Mutating a nanobody against a Flavobacterium DUF5689 protein

The target was a DUF5689 domain-containing protein from Flavobacterium, possibly just one domain of it. The site was a face of β-strands and adjoining loops, where hydrophobic side chains lay among serines and glutamines. All structures and outcomes here were computed with a structure prediction model, and none was measured experimentally.

Target sequence: MKTIKSILKLLILTLAFTTVSCDDEPVDPALDLNAGNSSNSLFTAKIDGTNFVAAQTIGDFSETALGDQLIISGLTNNGKSISLQIINPSVGTFPASTESSNLSLLQYFDTAMGSINGAFSSFNPLTSTSIGTITITNFDRTNDKVSGTFSFSAYNISNSTTKLVTEGVFTNVEFDNQVD

Starting nanobody: QVQLVESGGGLVQAGDSLRLSCAASGRISSGAAVAWFRQAPGKEREFVAAIYVLFGITYYADSVRGRFTISKDNAKNTVNLRMNSLKSEDTAIYYCAAQLFFLPWGIYKPEDYHYWGQGTQVTVSS

Computed backbone of the complex, before any changes:
Amino acid sequence: MKTIKSILKLLILTLAFTTVSCDDEPVDPALDLNAGNSSNSLFTAKIDGTNFVAAQTIGDFSETALGDQLIISGLTNNGKSISLQIINPSVGTFPASTESSNLSLLQYFDTAMGSINGAFSSFNPLTSTSIGTITITNFDRTNDKVSGTFSFSAYNISNSTTKLVTEGVFTNVEFDNQVD
Amino acid sequence: QVQLVESGGGLVQAGDSLRLSCAASGRISSGAAVAWFRQAPGKEREFVAAIYVLFGITYYADSVRGRFTISKDNAKNTVNLRMNSLKSEDTAIYYCAAQLFFLPWGIYKPEDYHYWGQGTQVTVSS
């Protein structure tokens, strides 16, 4: 029987850190750093065509009763968030599913709509179906970073609305690794 | 394996405040919710409040909204329920519960929670 210490770590993210190569030509690297030379983790998508750009990311990889669970999340500064959960992850494609042996769950939250009306899931309980996909393209267990893509239909049972989450991308999201 | 232990119950007067704590041994997935339910004599167990651990999103039953506050204390690894302006209708055994994974519409349903504490009695005299 393994004793697992659970530590909920508060991630302090610096939103404006950049990397600069001292050996590069001096002209464009410093000028372009804010335009797109960042080596930071990225988490972006579109919600009904509107850009979602995370200001913070959260990654967690830990043992659970369902198996080894990977959580990849992006949070905005205005109360929007996306959470991706995968049980027993690997490089590959994971259709959304609420089966305990194949759990892959995609959710969207907008707290400005309220806790219930602002919660959307890839699982629709009225049809007992899930619509969505998570693809992991890189799962770096040495540096604890993960990259991939996702999309899903985000359903809210309380108001019977759906939001389309498309063009989901996460790149080099660091995760807190608690798996041996 | 998660074990949940509630504390802080007792006998109070209407209008008083109480603070309940739920201590967890072991890891609760950040992709899960922790909730308080209550059961009055002769009634079914009913939802009180929940917190989705990952994002700190809180949920309240209408009967307690504005009076009760759920929060997570990461240093103590507890989920707490501060109960203000208590009424005789709040008299019940209060249970802490935790999910394996979070679904928003399952937040209110006792059958969607896999781990349960033993309960703590709260009695509000008029």
């Amino acid at each position: 029987m393994k004793t697992i210490k659970s530590i909920l770590k508060l991630l302090i993210l610096t939103l404006a850190f950049t990397t600069v190569s001292c050996d590069d030509e001096p002209v464009d690297p410093a000028l372009d750093l804010n335009a797109g030379n960042s080596s930071n983790s990225l988490f972006t998508a579109k919600i009904d065509g509107t850009n979602f750009v995370a200001a913070q990311t959260i990654g967690d990889f830990s043992e659970t009763a369902l198996g080894d669970q990977l959580i990849i999340s992006g949070l905005t500064n205005n109360g929007k968030s996306i959470s991706l959960q995968i049980i027993n992850p690997s490089v590959g494609t994971f259709p959304a599913s609420t089966e305990s042996s194949n759990l892959s769950l995609l959710q969207y939250f907008d707290t400005a709509m309220g806790s219930i009306n602002g919660a959307f899931s890839s699982f629709n309980p009225l049809t007992s179906t899930s619509i969505g996909t998570i693809t992991i393209t890189n799962f770096d267990r040495t540096n604890d970073k993960v990259s991939g893509t996702f999309s899903f239909s985000a359903y809210n049972i309380s108001n019977s609305t759906t939001k389309l989450v498309t063009e989901g991308v996460f790149t080099n999201v660091e995760f807190d690794n608690q798996v041996d | 394996q998660v074990q949940l232990v509630e504390s802080g119950g007792g006998l109070v007067q209407a209008g008083d405040s109480l603070r309940l704590s739920c201590a967890a041994s072991g890891r609760i997935s950040s992709g899960a919710a922790v909730a308080w339910f209550r059961q009055a004599p002769g009634k079914e167990r009913e939802f009180v409040a929940a917190i989705y651990v990952l994002f700190g999103i809180t949920y309240y039953a209408d009967s307690v909204r504005g009076r009760f506050t759920i929060s997570k204390d990461n240093a103590k690894n507890t989920v707490n329920l501060r109960m203000n302006s208590l009424k005789s209708e709040d008299t019940a055994i209060y249970y802490c519960a935790a999910q394996l994974f979070f679904l928003p519409w399952g937040i209110y349903k006792p059958e969607d929670y896999h781990y349960w504490g033993q309960g703590t009695q709260v009695t509000v005299s008029s």

Residues are numbered sequentially along each chain, not by an antibody scheme. At the start, the binder's CDR1 made polar contacts with target Asp60, Ser62 and Gln69. CDR2 gathered around target Phe109, and CDR3 stretched from target Leu66 to Pro125. Each round mutated the template, the best design so far, and was compared with it.

Round 1. W105Y was predicted to be harmless, and the template stayed as it was. In CDR3, Trp105 had rested against target Ser121, Pro125 and Ile157. With the binder slightly differently seated, tyrosine kept the latter two and exchanged Ser121 for Phe123, suggesting that another large aromatic could serve here.

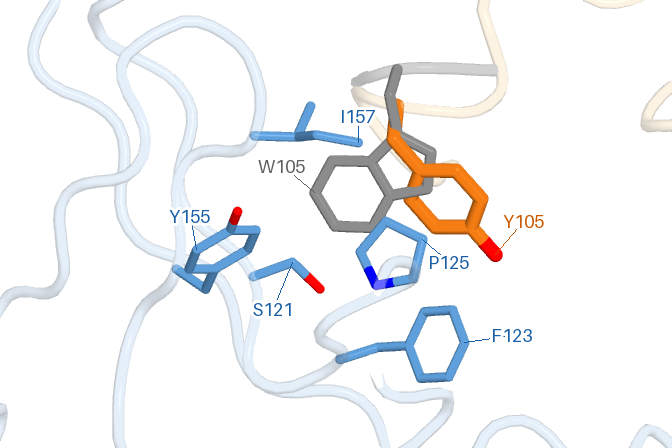
W105Y near target Ser121, Phe123, Pro125 and Ile157, with the old side chain gray, the new one orange and the target's residues blue. Throughout, dashed lines are the polar contacts of just the one model drawn; the discussion ignores those that don't recur across predictions.

Round 2. G26L+R27T+F102H was predicted to be harmful and was dropped. In CDR1, Thr27 lost the arginine's salt bridge to target Asp60 and hydrogen bond to Ser62, while Leu26 found no lasting partner. In CDR3, His102 preserved the backbone hydrogen bond to target Gln107 and the contact with Phe109. The lost polar links may have mattered, but no mutation was tested alone.

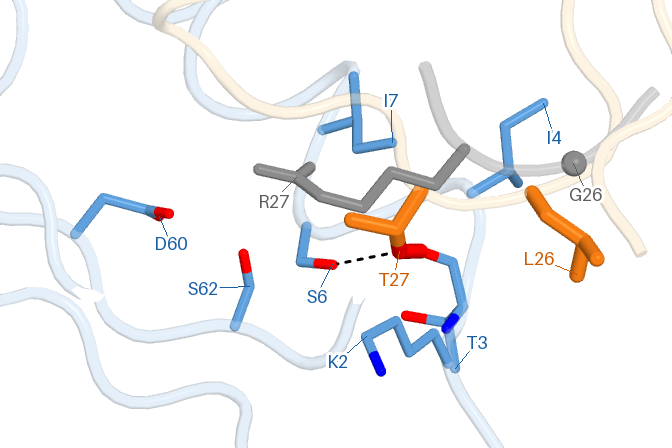
R27T and G26L, with target Asp60, Ser62 and N-terminal residues.

Round 3. For Y52E+F55G, the prediction was very harmful, and the model could not place the binder reliably. Both CDR2 rings had touched target Phe109, and the binder's Phe55 also covered target Ser73, Leu75, Ser81 and Ser83. Replacing them with a charge and a glycine probably left this patch poorly covered.

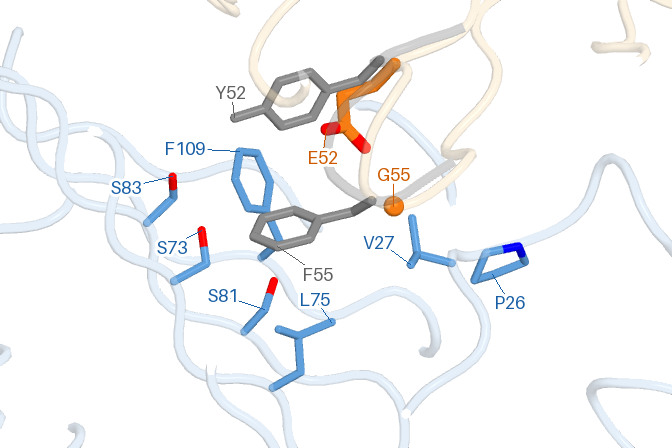
F55G and Y52E near target Leu75, Ser83 and Phe109.

Round 4. L103Q was predicted to be helpful and became the template. The CDR3 leucine had leaned on target Leu105, whereas glutamine had no consistent partner. The binder resettled, its Phe101 and Trp105 now reaching target Leu105, and Trp105 also meeting target Thr98. Contacts with target Ile157 and Ile116 were lost. The benefit may have come from making room for the neighbouring rings.

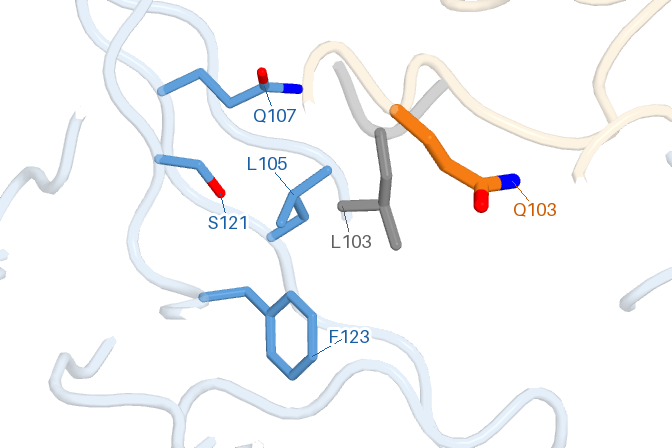
L103Q among target Leu105, Gln107, Ser121 and Phe123.

Round 5. R27K came out as harmless in the prediction, with no gain to carry forward. In this template the binder's Arg27 lay against target Gln178, and lysine hydrogen-bonded to the same residue. Either long, positive side chain seemed acceptable.

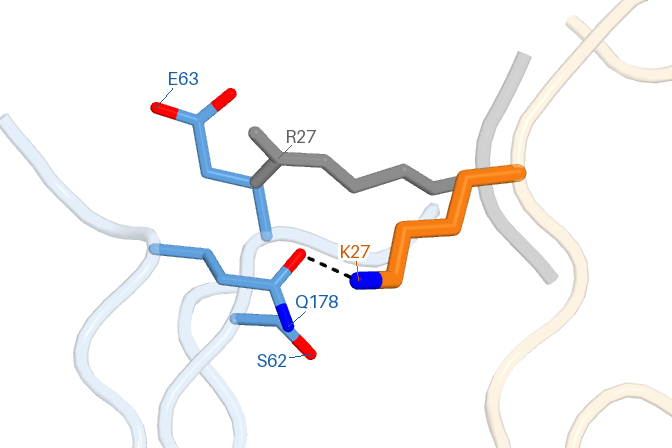
R27K with target Ser62, Glu63 and Gln178.

Round 6. L100D was predicted to be harmful and was not kept. The CDR3 leucine had nestled against target Leu66. Aspartate instead touched target Thr64 and formed hydrogen bonds involving Ala65 and Gln69. As the binder moved, its Tyr59 lost target Ser115 and its Phe102 lost the backbone bond to target Gln107. The new polar contacts apparently did not repay these losses.

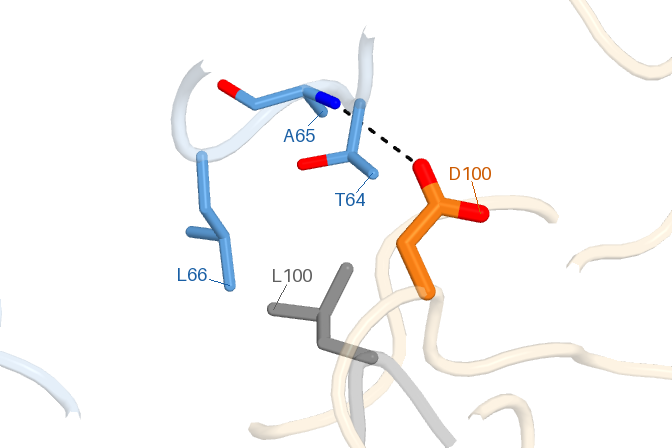
L100D beside target Thr64, Ala65 and Leu66.

Round 7. Y52I, on its own, was predicted to be very harmful. Isoleucine still reached target Phe109, as tyrosine had, though the binder changed position. The contacts did not explain so large a drop. The flat ring or its hydroxyl may have supplied something a branched aliphatic side chain could not.

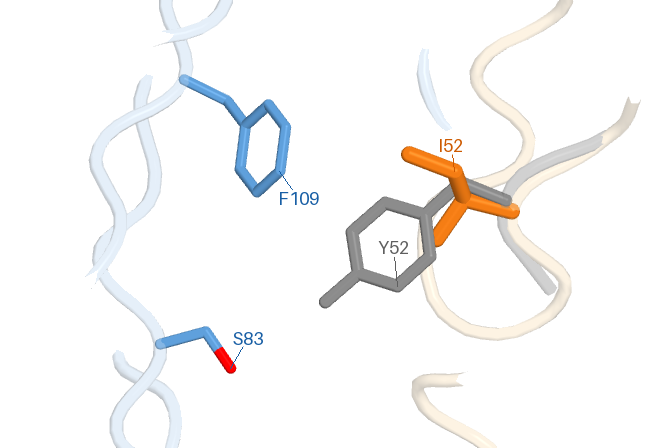
Y52I with target Ser83 and Phe109.

Round 8. The model predicted G31L+Y52A+L54N to be very harmful and found no dependable binding arrangement. The mutations added bulk in CDR1, where Gly31 had grazed target Ile71 and Gln85, removed the ring against target Phe109, and put a polar group where leucine had met target Ile58. Given round 7, losing the binder's Tyr52 might have been enough.

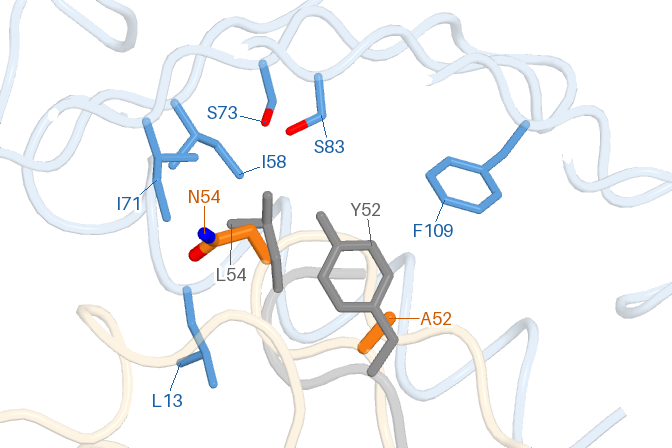
L54N and Y52A near target Ile58, Ile71 and Phe109.

Round 9. F101G+W105F was predicted to be very harmful, leaving the binder's placement uncertain. The binder's Phe101 had spanned target Leu66, Leu103 and Leu105, and its Trp105 had covered the area around target Phe123 and Pro125. Since tyrosine had been tolerated at position 105, the glycine was the likelier cause, though this was not isolated.

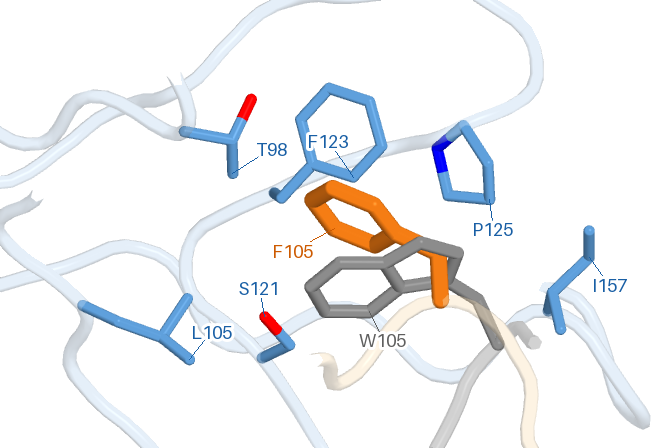
W105F, laid onto the earlier design's pose, near target Leu105, Phe123 and Pro125.

Round 10. Combining L54F+Y59H was predicted to be very harmful, and no credible complex emerged. In CDR2, Leu54 had contacted target Ile58, while Tyr59 had hydrogen-bonded to the backbone of target Ser115 and rested on Ile116. Phenylalanine may have been too bulky or histidine too short, and the pair could not distinguish these.

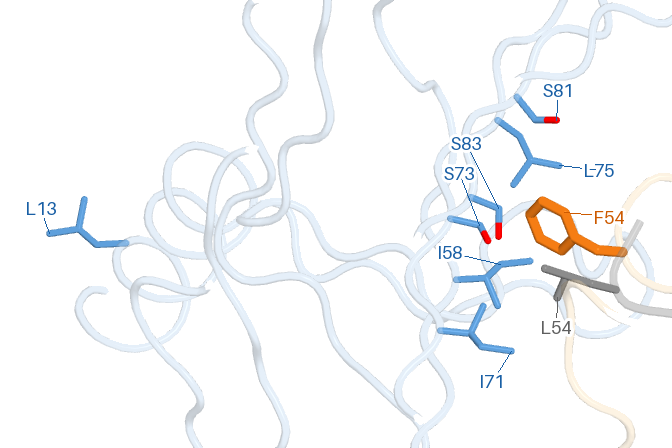
L54F near target Ile58, Ile71 and Ser73.

Round 11. V34F+W105G was predicted to be very harmful. Position 34 in CDR1 made no lasting target contact with either side chain. Gly105 merely brushed target Ile157, giving up the tryptophan's coverage of target Thr98, Leu105, Ser121, Phe123 and Pro125. That lost surface was a plausible cause, although the phenylalanine could also have disturbed the binder's fold.

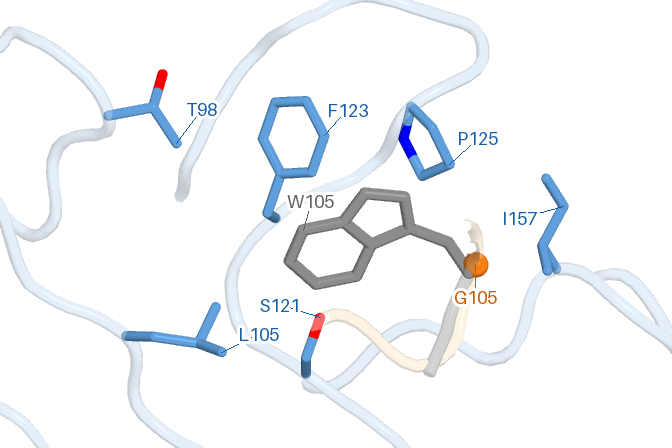
W105G with target Leu105, Ser121, Phe123, Pro125 and Ile157.

Round 12. S29A+G56F proved harmful in the prediction and was set aside. In CDR1, alanine lacked the hydroxyl for Ser29's hydrogen bond to target Gln69. In CDR2, Phe56 reached target Leu10 and Thr14 in the N-terminal stretch, while the binder's Phe102 lost its backbone bond to target Gln107. Extra contact away from the strands did not appear to compensate.

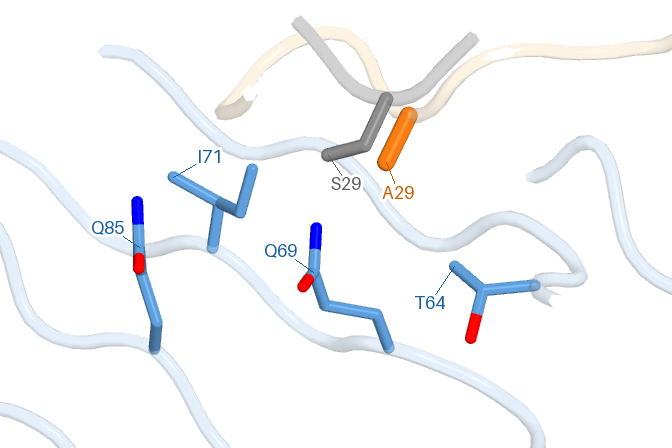
S29A near target Thr64, Gln69, Ile71 and Gln85.

Round 13. F55L+G56E was predicted to be helpful, and both mutations entered the template. Leu55 retained target Leu75 and Phe109 but released Phe17, Ser73, Ser81 and Ser83. Glu56 had no regular partner, and the binder's Tyr59 lost its hydrogen bond to target Ser115. Fewer contacts did not explain the gain, but a smaller hydrophobic side chain evidently could serve at position 55.

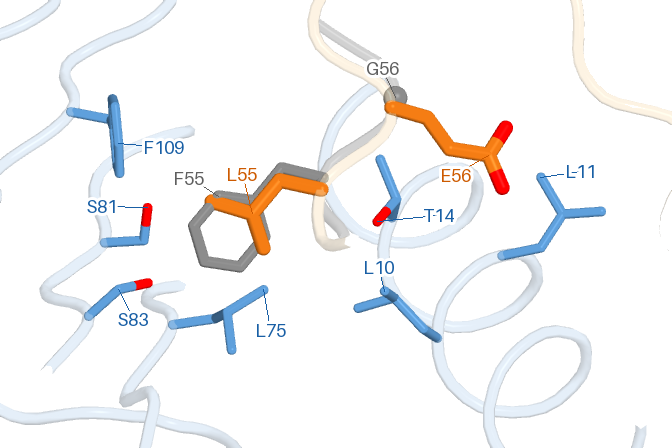
F55L and G56E near target Leu75, Ser81, Ser83 and Phe109.

Round 14. E56G+W105G was predicted to be very harmful. Position 56 returned to glycine, still without a steady partner, and Gly105 lost the tryptophan's whole patch. The binder shifted, its Tyr59 leaving target Ile116 and its Pro104 leaving target Ala119. Together with round 11, this pointed to a need for bulk at position 105.

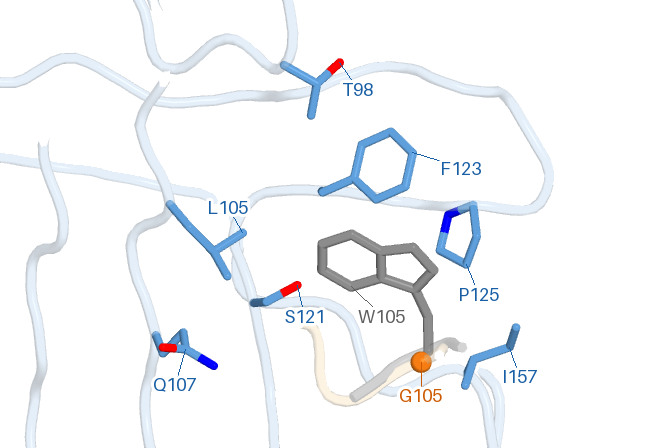
W105G with target Leu105, Gln107, Phe123 and Pro125.

Round 15. The prediction for R27W+S29G was harmful, so the template stood. Arg27, by then salt-bridged to target Glu63, gave way to a tryptophan lying along target Glu63, Thr64 and Ala65, with a backbone hydrogen bond to Ala65. Gly29 lost the serine's bond to target Gln69. As in rounds 2 and 12, removing polar CDR1 side chains accompanied a decline, but never in isolation.

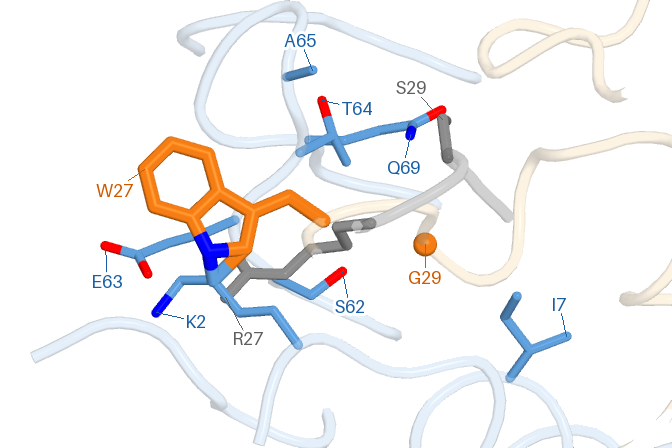
R27W and S29G near target Glu63, Thr64, Ala65 and Gln69.

Round 16. L54I+P104I+Y108F was predicted to be helpful and became the template. Leu54 had only skimmed this template's target surface, whereas Ile54 settled against target Ile58 and Ile71. In CDR3, Ile104 kept target Ala119 and made a backbone hydrogen bond to Gln107, plausibly using the amide hydrogen that proline lacks. Phe108 kept target Ile116. At target Gln69, the binder's Leu100 gained a backbone bond as its Ser29 lost its hydrogen bond. No one mutation could be credited.

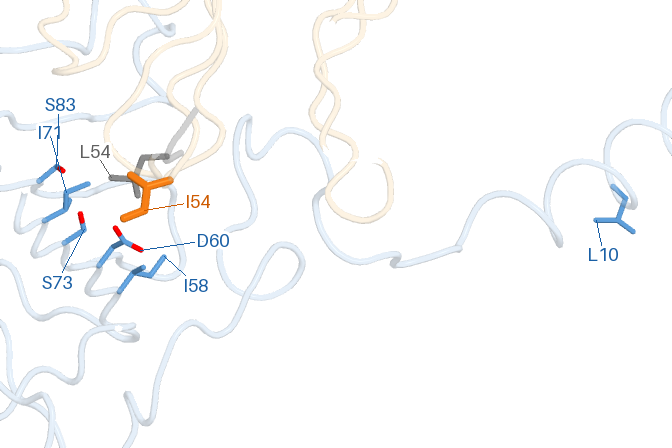
L54I near target Ile58, Asp60 and Ile71.

The round 16 design was the best overall, carrying L54I+F55L+G56E+L103Q+P104I+Y108F. It was predicted to be far better than the start, with a confidently modelled interface.

Final nanobody: QVQLVESGGGLVQAGDSLRLSCAASGRISSGAAVAWFRQAPGKEREFVAAIYVILEITYYADSVRGRFTISKDNAKNTVNLRMNSLKSEDTAIYYCAAQLFFQIWGIFKPEDYHYWGQGTQVTVSS

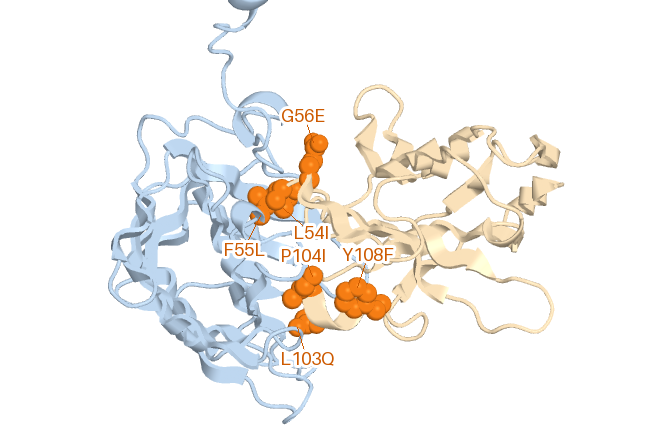
The final complex, with the target pale blue, the binder pale orange and side chains that differ from the start as orange spheres.

Against this target, the predictions favored hydrophobic coverage combined with backbone hydrogen bonds. In CDR2, they favored Tyr52, which finally touched target Phe109 and hydrogen-bonded to Ser83. Beside it, medium-sized aliphatic residues suited position 54, against target Ile58 and Ile71, and position 55, against target Leu75 and Phe109. The binder's Thr58 and Tyr59 held the loop at target Ser115 and Ile116.

In CDR3, they favored leucine at 100 for target Leu66, phenylalanine at 101 for target Ile87, Leu103 and Leu105, and a large aromatic at 105 near target Pro125 and Ile157. Glutamine was preferred to leucine at 103 and ultimately hydrogen-bonded to target Ser121. The backbone at binder positions 100, 102 and 104 bonded to target Gln69, Gln85 and Gln107.

The clearest things to avoid were replacing the binder's Tyr52 and placing aspartate at 100. Designs with glycine at 55, 101 or 105, or without the polar side chains at 27 or 29, were also disfavored, though always alongside other mutations.